# Side-chain recognition between a minibinder and a bacterial cupin

The target is a cupin domain-containing protein from bacteria: MRAYVVNVLAILAAATPALAGDPQIIGEKNGKDVVTVRVPDASTSKQSLPFFPGVSNKNAGAKNLSLLKVVIPPGASAQAHVHKGYESAIYLLQGSVETKYGEHLEKSVVNVAGDFIYIPADVPHQPTNLSKTEPAIAIVARNDGDEQEHVILLPKK

The starting design is a minibinder of 70 residues: QPSRFQYFMRAYMALKQLVKEREENGIDDAETEKLRKLLKKYMKAFTGGVEGFDYDDEDAMEATIRALMQ

Computed backbone of the complex, before any changes:
Amino acid sequence: MRAYVVNVLAILAAATPALAGDPQIIGEKNGKDVVTVRVPDASTSKQSLPFFPGVSNKNAGAKNLSLLKVVIPPGASAQAHVHKGYESAIYLLQGSVETKYGEHLEKSVVNVAGDFIYIPADVPHQPTNLSKTEPAIAIVARNDGDEQEHVILLPKK
Amino acid sequence: QPSRFQYFMRAYMALKQLVKEREENGIDDAETEKLRKLLKKYMKAFTGGVEGFDYDDEDAMEATIRALMQ
Repeated sequence: MRAYVVNVLAILAAATPALAGDPQIIGEKNGKDVVTVRVPDASTSKQSLPFFPGVSNKNAGAKNLSLLKVVIPPGASAQAHVHKGYESAIYLLQGSVETKYGEHLEKSVVNVAGDFIYIPADVPHQPTNLSKTEPAIAIVARNDGDEQEHVILLPKK
Repeated sequence: QPSRFQYFMRAYMALKQLVKEREENGIDDAETEKLRKLLKKYMKAFTGGVEGFDYDDEDAMEATIRALMQ
């Protein structure tokens, strides 16, 4: 007990808040050069899912595009949300996801790995990972360079 | 240099192993319970406390961590 507890605490105390985890930007954000974004660590999205912010205005100087990877843990749901004025295109890399949608989330669709998904602007939606054991992984594009700032959360009931 | 996520993963694995060893030796005291609470706190920090996820399901947690470590 004594030596093992001390070793774990020493590892935690040695971690510094300045260690790299932010996106690595390679190339100039000048509107003329190709910019590569490497994202070593997930962040938490406004809709409460872990995600890897890739292409955005902040990271790459993109004006009208974002591209990111989201992980939906087993059984997890995003908070219900909408993107007013912005469209989403999604590629489901892994797993199966039920998306409830509509003004009262009254409609649903189930997608599986390999599906391409279009969500129109202004459509409220809430995805849920249907697997209790495996994460779902999706690539999300939006015609919004500042997409996290424009996520509108729906009230929980 | 390891990322913040890799440091959290190392701490999680060390803490999980420590709890496992105490349980295998029949040690289920207040100190073991403190270690279990710390393990759960680490897991919630990883996922941001997402709705619908069972933080007591270690296999689901490990699968999620593996997906986040890519």

The site has two main parts. The target's largely nonpolar N-terminal segment, which includes a helix bearing Val5 and Leu12, meets helix 1 of the binder. A proline-rich surface of strands and loops, including target Leu49, Pro50, Phe52, Val71, Pro73, Pro74 and Pro135, receives the binder's helix 3 and the loop before it. Hydrogen bonds join binder Ser3 to target Asp41, and the backbone of binder Glu51 to that of target Ser77.

All structures and binding effects described here are computed predictions, not measurements. Each design is made from, and compared with, the current lead, which at first is the starting design.

1. R4Y replaces an arginine in the binder's helix 1 that only grazes target Pro17, Leu19, Ala20 and Asp41. The prediction is that this is probably a neutral change. Tyr4 lies against target Leu19 and Ala20, and its backbone forms a hydrogen bond to Asp41. The closer contact apparently brings no net benefit, and the starting design remains the lead.

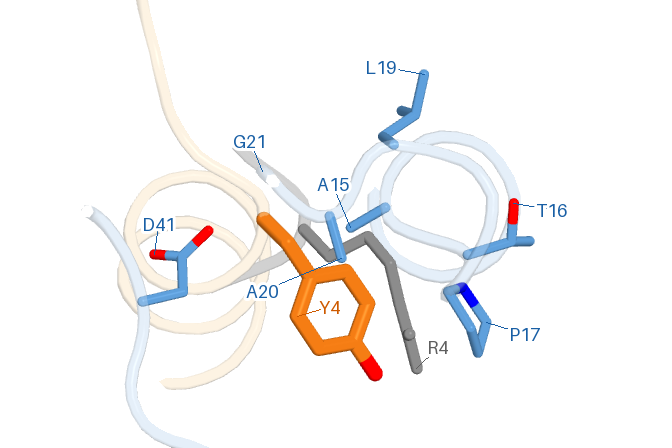
R4Y near target Leu19, Ala20 and Asp41, with the old side chain in gray, the new one in orange and target residues in blue. Dashes in these pictures mark polar contacts in a single prediction; the text counts only contacts that most of the models share.

2. A60Y puts a large aromatic ring in helix 3, where the binder's alanine rests on target Pro74. Versus the current lead, the design is predicted to bind far worse. It cannot be placed reliably on the target, so its contacts are unknown. A likely explanation is that the helix approaches Pro74 closely enough to admit a methyl group but not a tyrosine. Ala60 stays.

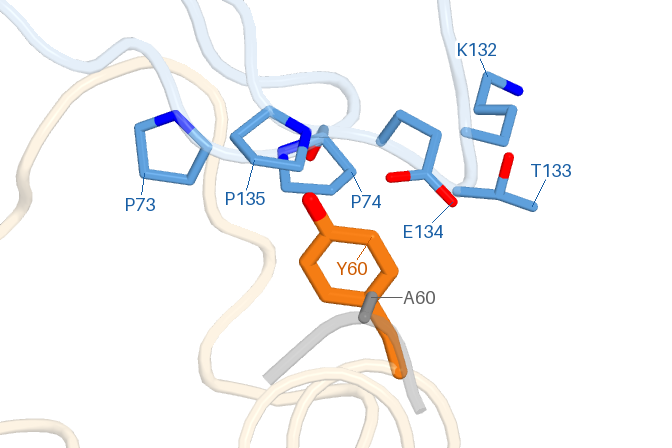
A60Y, laid onto the lead's pose, near target Pro73, Pro74 and Pro135.

3. A11F enlarges a helix 1 alanine that contacts target Leu12. The computed effect on binding, judged against the current lead, is neutral. Phe11 keeps that contact and also reaches target Ile11 and Ala15. There seems to be room for a ring here but little need for one, and the mutation is not carried forward.

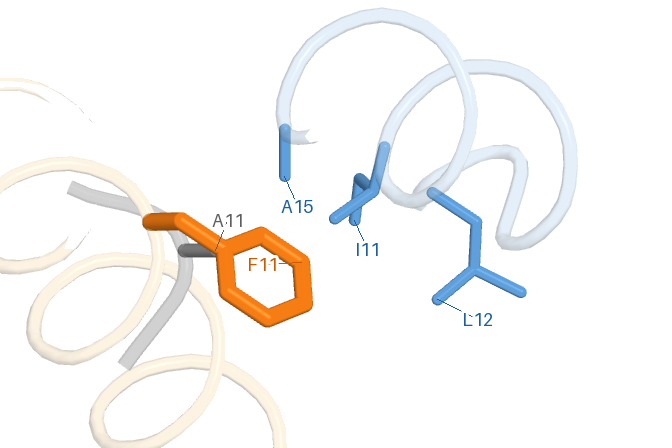
A11F beside target Ile11, Leu12 and Ala15.

4. V50N, G52M and A67F are made together. In the binder's loop, Val50 contacts target Leu49, Pro73 and Ala76, while Gly52 brushes Pro74, Gly75 and Ala76. Ala67, in helix 3, sits on target Pro135. The result is predicted to be a far worse binder and is set aside. No dependable bound arrangement emerges. A polar amide in a nonpolar contact, the loss of glycine's backbone freedom and crowding at Pro135 are all plausible causes, which this design cannot separate.

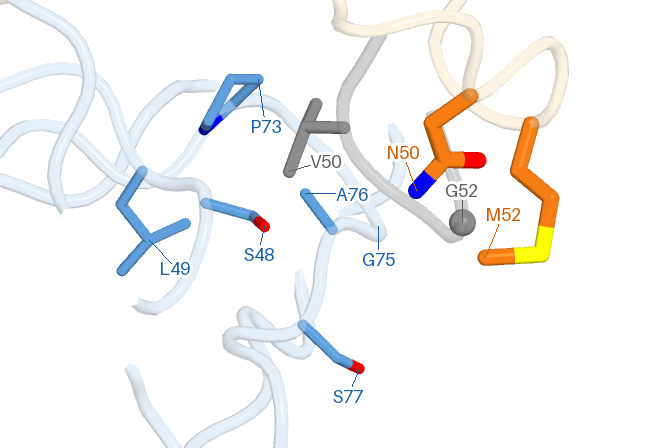
G52M and V50N, superimposed on the lead's pose, with target Leu49, Pro73, Gly75 and Ala76.

5. F53D substitutes aspartate for a binder loop phenylalanine that covers target Pro73 and Pro74. Compared with the current lead, it is expected to bind far worse, and its position on the target is uncertain. Aromatic faces pair well with proline rings, whereas a short carboxylate covers little surface and is costly to remove from water. That difference probably accounts for the loss. Phe53 is retained.

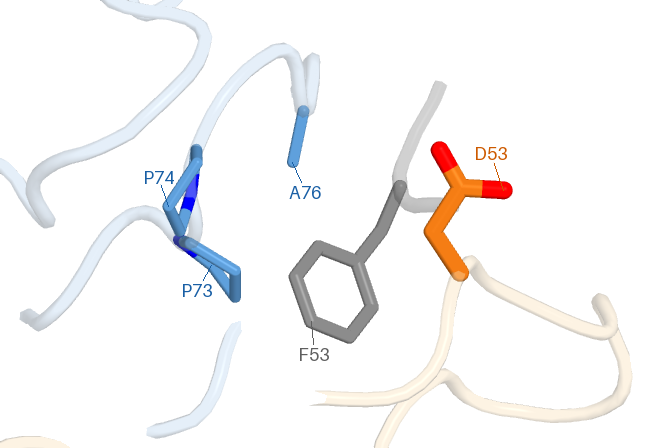
F53D, laid onto the lead's pose, beside target Pro73, Pro74 and Ala76.

6. E31M, F53I and T64L alter three parts of the binder. Glu31 in helix 2 has no persistent contact with the target, Phe53 lies over target Pro73 and Pro74, and Thr64 in helix 3 touches Pro73. Their combined effect is a predicted reduction in binding, so the lead is unchanged. The model gives no trustworthy placement. Loss of the ring at position 53 would be consistent with design 5, but no single mutation can be assigned the blame.

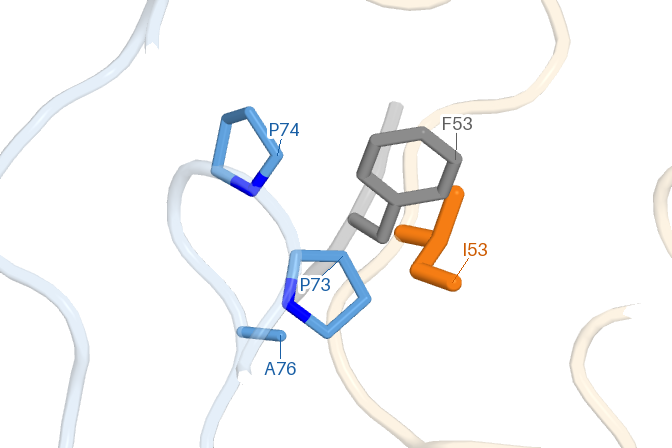
F53I, superimposed on the lead's pose, with target Pro73, Pro74 and Ala76.

7. R4P, V50L and T64Y change the binder's loosely engaged Arg4, the valine that meets target Leu49, Pro73 and Ala76, and the threonine on Pro73. This is predicted to be a better binder, and it becomes the lead with all three mutations. Pro4 makes no lasting contact, Leu50 adds target Ser48 to the valine's partners, and Tyr64 spans target Pro50, Val71 and Pro73. The binder also shifts: its Phe46 comes onto target Pro50 as its Leu68 moves off, and its Phe5 leaves target Asp41. Fuller coverage of the nonpolar surface may explain the gain, but the credit belongs to the set.

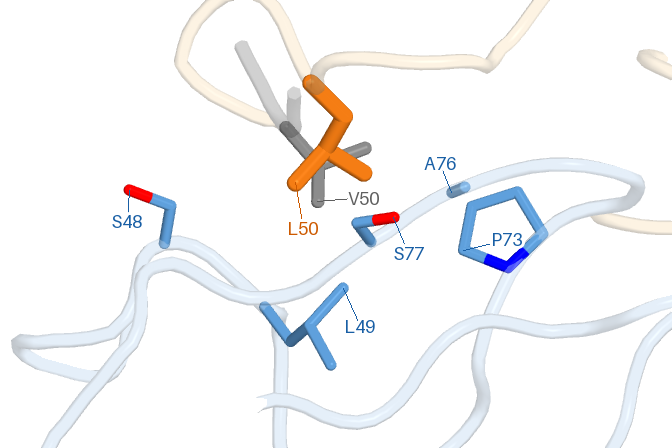
V50L among target Ser48, Leu49, Pro73 and Ala76.

8. Y64F removes the hydroxyl from the binder tyrosine that lies across target Pro50, Val71 and Pro73. Versus the current lead, the design is modelled to bind about equally well. Phe64 touches the same residues, which suggests that the contact is nonpolar and the hydroxyl contributes little. The lead keeps Tyr64.

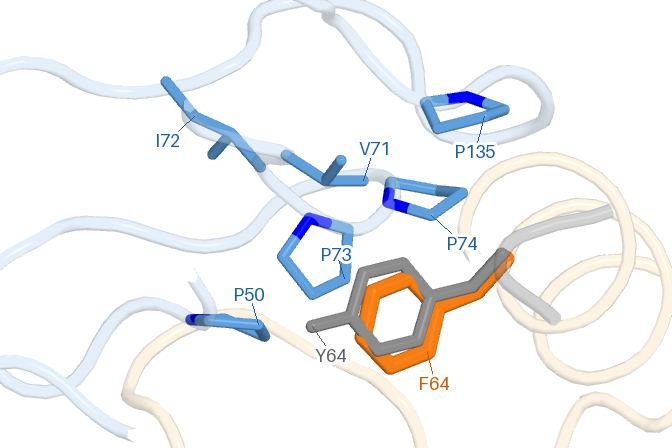
Y64F against target Pro50, Val71 and Pro73.

9. L50F brings a ring into the binder's loop, where leucine contacts target Ser48, Leu49, Pro73 and Ala76. The predicted effect, judged against the current lead, is a reduction in binding. In a shifted pose, Phe50 keeps Pro73 and Ala76 but exchanges Ser48 and Leu49 for target Pro50, Val71, Ile72, Ser77 and Ala78. The ring may be accommodated only by moving the binder, so a wider set of neighbours need not mean a better fit. Leu50 stays.

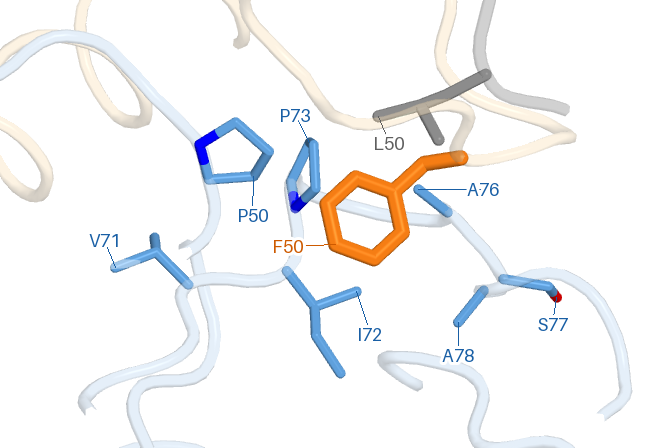
L50F with target Pro50, Val71, Pro73, Ala76 and Ala78.

10. L68K places a charged side chain near the end of helix 3, where the binder's leucine lies against target Phe52 and Val71. The prediction is a far worse binder, with no well-defined position on the target. These hydrophobic partners presumably offer nothing to compensate for stripping water from an ammonium group. The mutation is dropped.

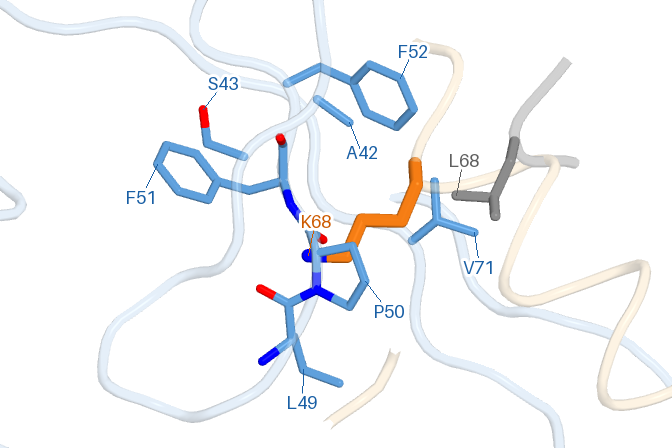
L68K, laid onto the lead's pose, near target Pro50, Phe52 and Val71.

11. Y12L exchanges a helix 1 tyrosine, which has no stable contact with the target, for a smaller aliphatic residue. Relative to the current lead, the design is predicted to bind far better, and it takes over as lead. Binder Leu12 now meets the target's own Leu12. The pose adjusts so that binder Phe8 reaches target Leu12 and Ala15, and binder Phe5 moves from target Phe52 to Asp41. Leucine probably lets helix 1 settle against the target helix in a way that tyrosine hinders, with much of the benefit arising through its neighbours.

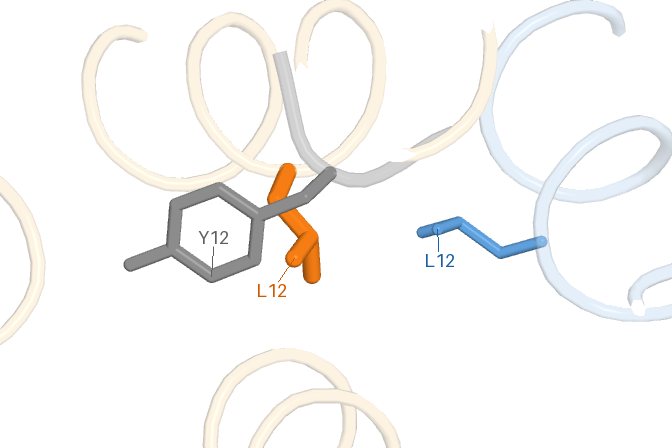
Binder mutation Y12L beside the target's Leu12.

12. F5Q replaces a binder phenylalanine that contacts target Leu19, Asp41 and Ala42 and shares a backbone hydrogen bond with Leu19. The computed effect on binding is a large reduction. Gln5 still touches Asp41 and forms a hydrogen bond to the backbone of Ala42, but it loses Leu19. Elsewhere, binder Leu15 and Leu68 gain contacts, while binder Leu50 parts from target Ser48, Leu49 and Ala76. The new polar bond seems a poor substitute for the ring's packing, and Phe5 is kept.

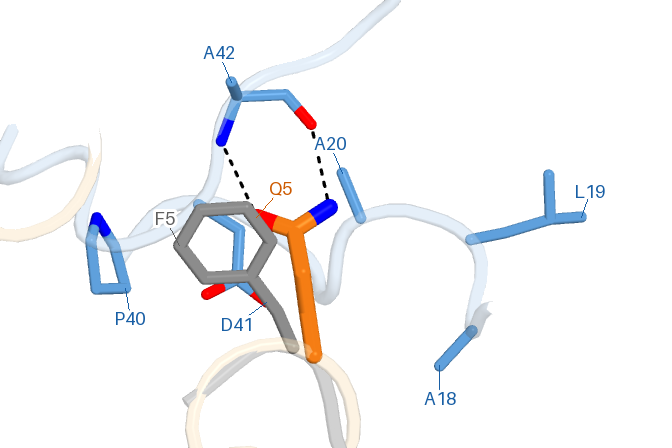
F5Q among target Leu19, Asp41 and Ala42.

13. A14V adds a branched side chain to helix 1, where the binder's alanine makes only glancing contact with target Val8. This is expected to be a far worse binder and is not adopted. Val14 finds no consistent partner. The binder moves, losing the bond from its Ser3 to target Asp41 and the contacts of its Phe8 with target Leu12 and Ala15, while the backbones of its Ala67 and Gln70 bond to target Lys69. Local contacts do not explain the movement, although valine's bulk or lower helix propensity could contribute.

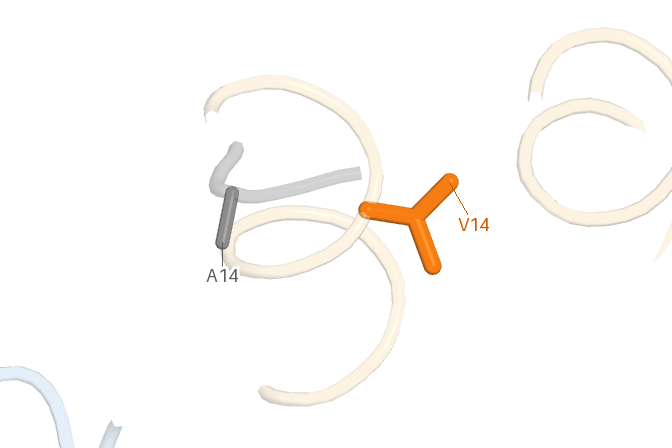
A14V, with the earlier binder laid onto the new pose and no target residue near enough to be drawn.

14. F5L puts an aliphatic side chain in place of the binder ring that lies against target Leu19, Asp41 and Ala42. Versus the current lead, it is predicted to bind worse. Leu5 contacts only target Ala20, and the backbone bond to Leu19 is gone. Binder Leu15 gains target Leu12, but binder Leu38 loses target Leu9. Together with design 12, this suggests that hydrophobicity alone is insufficient and that the ring's size and flat shape matter. Phe5 again stays.

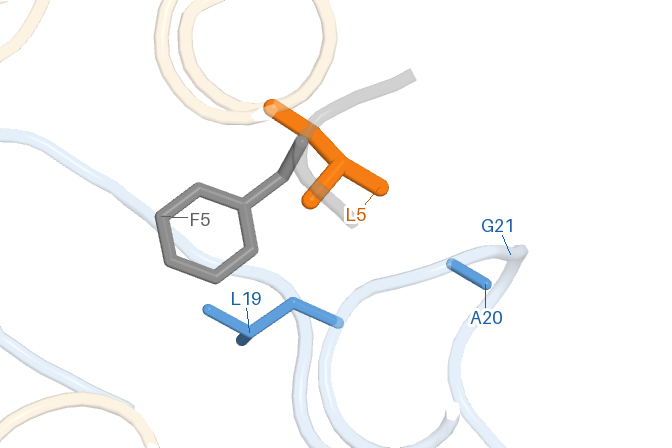
F5L, with the earlier binder laid onto the new pose, near target Leu19, Ala20 and Gly21.

15. A63F enlarges a helix 3 alanine that rests on target Pro135. Judged against the current lead, the effect is a large reduction in predicted binding, and no reliable complex is obtained. As at position 60, the binder's helix probably lies too close to the target to accept a ring. Ala63 is retained.

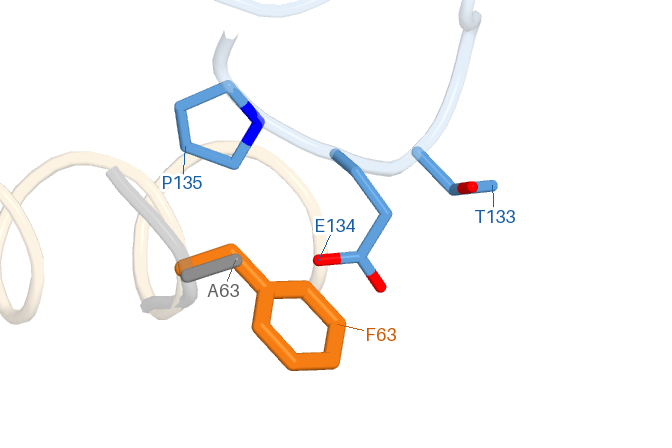
A63F near target Thr133, Glu134 and Pro135.

16. E51I changes the binder loop glutamate whose backbone pairs with that of target Ser77. The design is predicted to be a far worse binder. Ile51 preserves the hydrogen bond and also leans on Ser77, but the pose shifts. Binder Ser3 loses target Asp41 and binder Phe8 leaves target Leu12 and Ala15, although binder Phe5 and Ala67 find new partners. The contacts at position 51 do not account for the loss; removing the charge or adding a beta-branch may alter the loop's preferred shape. Glu51 stays.

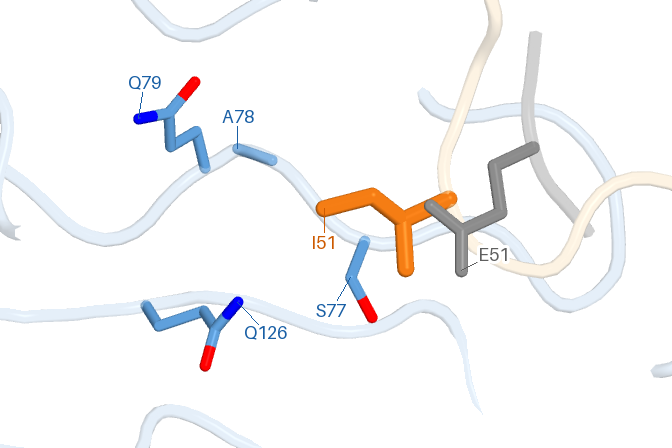
E51I beside target Ser77, Ala78, Gln79 and Gln126.

17. Y64L trims the helix 3 tyrosine that spans target Pro50, Val71 and Pro73. Compared with the current lead, the design is predicted to bind better, and the mutation is kept. Leu64 touches only Pro73, but contacts change along helix 1. Binder Phe8 trades target Ala15 for Leu9 and Ala13, and binder Ala11 moves from target Ile11 and Leu12 to Leu9. The smaller residue may allow both parts of the interface to seat well together. Leu64 also appears in design 6, where the accompanying mutations and different background prevent a direct comparison.

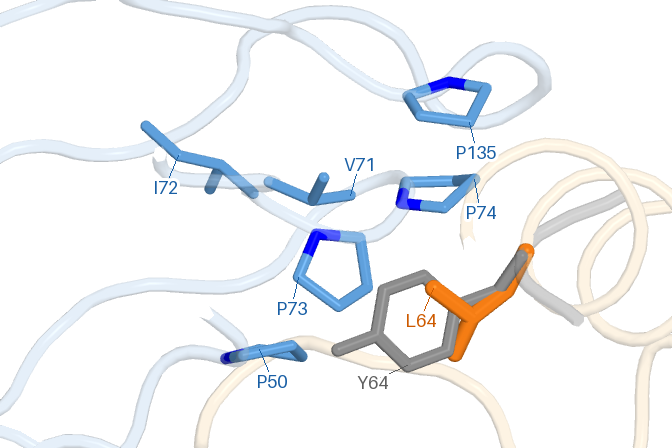
Y64L with target Pro50, Val71 and Pro73.

Design 17 is the best of the series and is predicted to bind far better than the start, from which it differs by R4P, Y12L, V50L and T64L. Its interface is modelled with confidence.

Its sequence is: QPSPFQYFMRALMALKQLVKEREENGIDDAETEKLRKLLKKYMKAFTGGLEGFDYDDEDAMEALIRALMQ

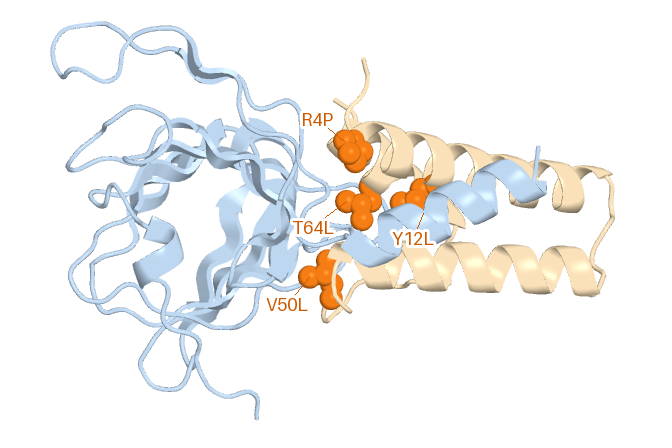
The whole final complex, with the target in pale blue, the binder in pale orange and the side chains that differ from the start as orange spheres.

## What this target wants from a binder

The predictions favor a mainly nonpolar interface with carefully sized side chains. On the target's N-terminal helix, Leu9 is surrounded by binder Phe8, Ala11, Leu12, Leu15 and Tyr42. Leucine is strongly preferred to tyrosine at binder position 12, and alanine to valine at 14. Position 5 favors phenylalanine over both leucine and glutamine for contact with target Leu19, Asp41 and Ala42, while binder Ser3 and Gln6 form hydrogen bonds to Asp41.

On the proline-rich surface, the favored binder loop has leucine at 50, glutamate at 51 with its backbone paired to target Ser77, and phenylalanine at 53 over target Pro73 and Pro74. Helix 3 does best with alanine at 60 and 63, facing target Pro74 and Pro135, and with leucine at 64 and 68. The case for Pro4 and Ala67 is weaker, because the evidence for each comes only from combined mutations.

The predictions argue against charge at binder positions 53 and 68, rings at 50, 60 and 63, and the beta-branched replacements tried at 14 and 51. Rings at 4 and 11 add contact without a predicted gain. The favored side chain is one that fits its own patch while leaving the rest of the binder well seated.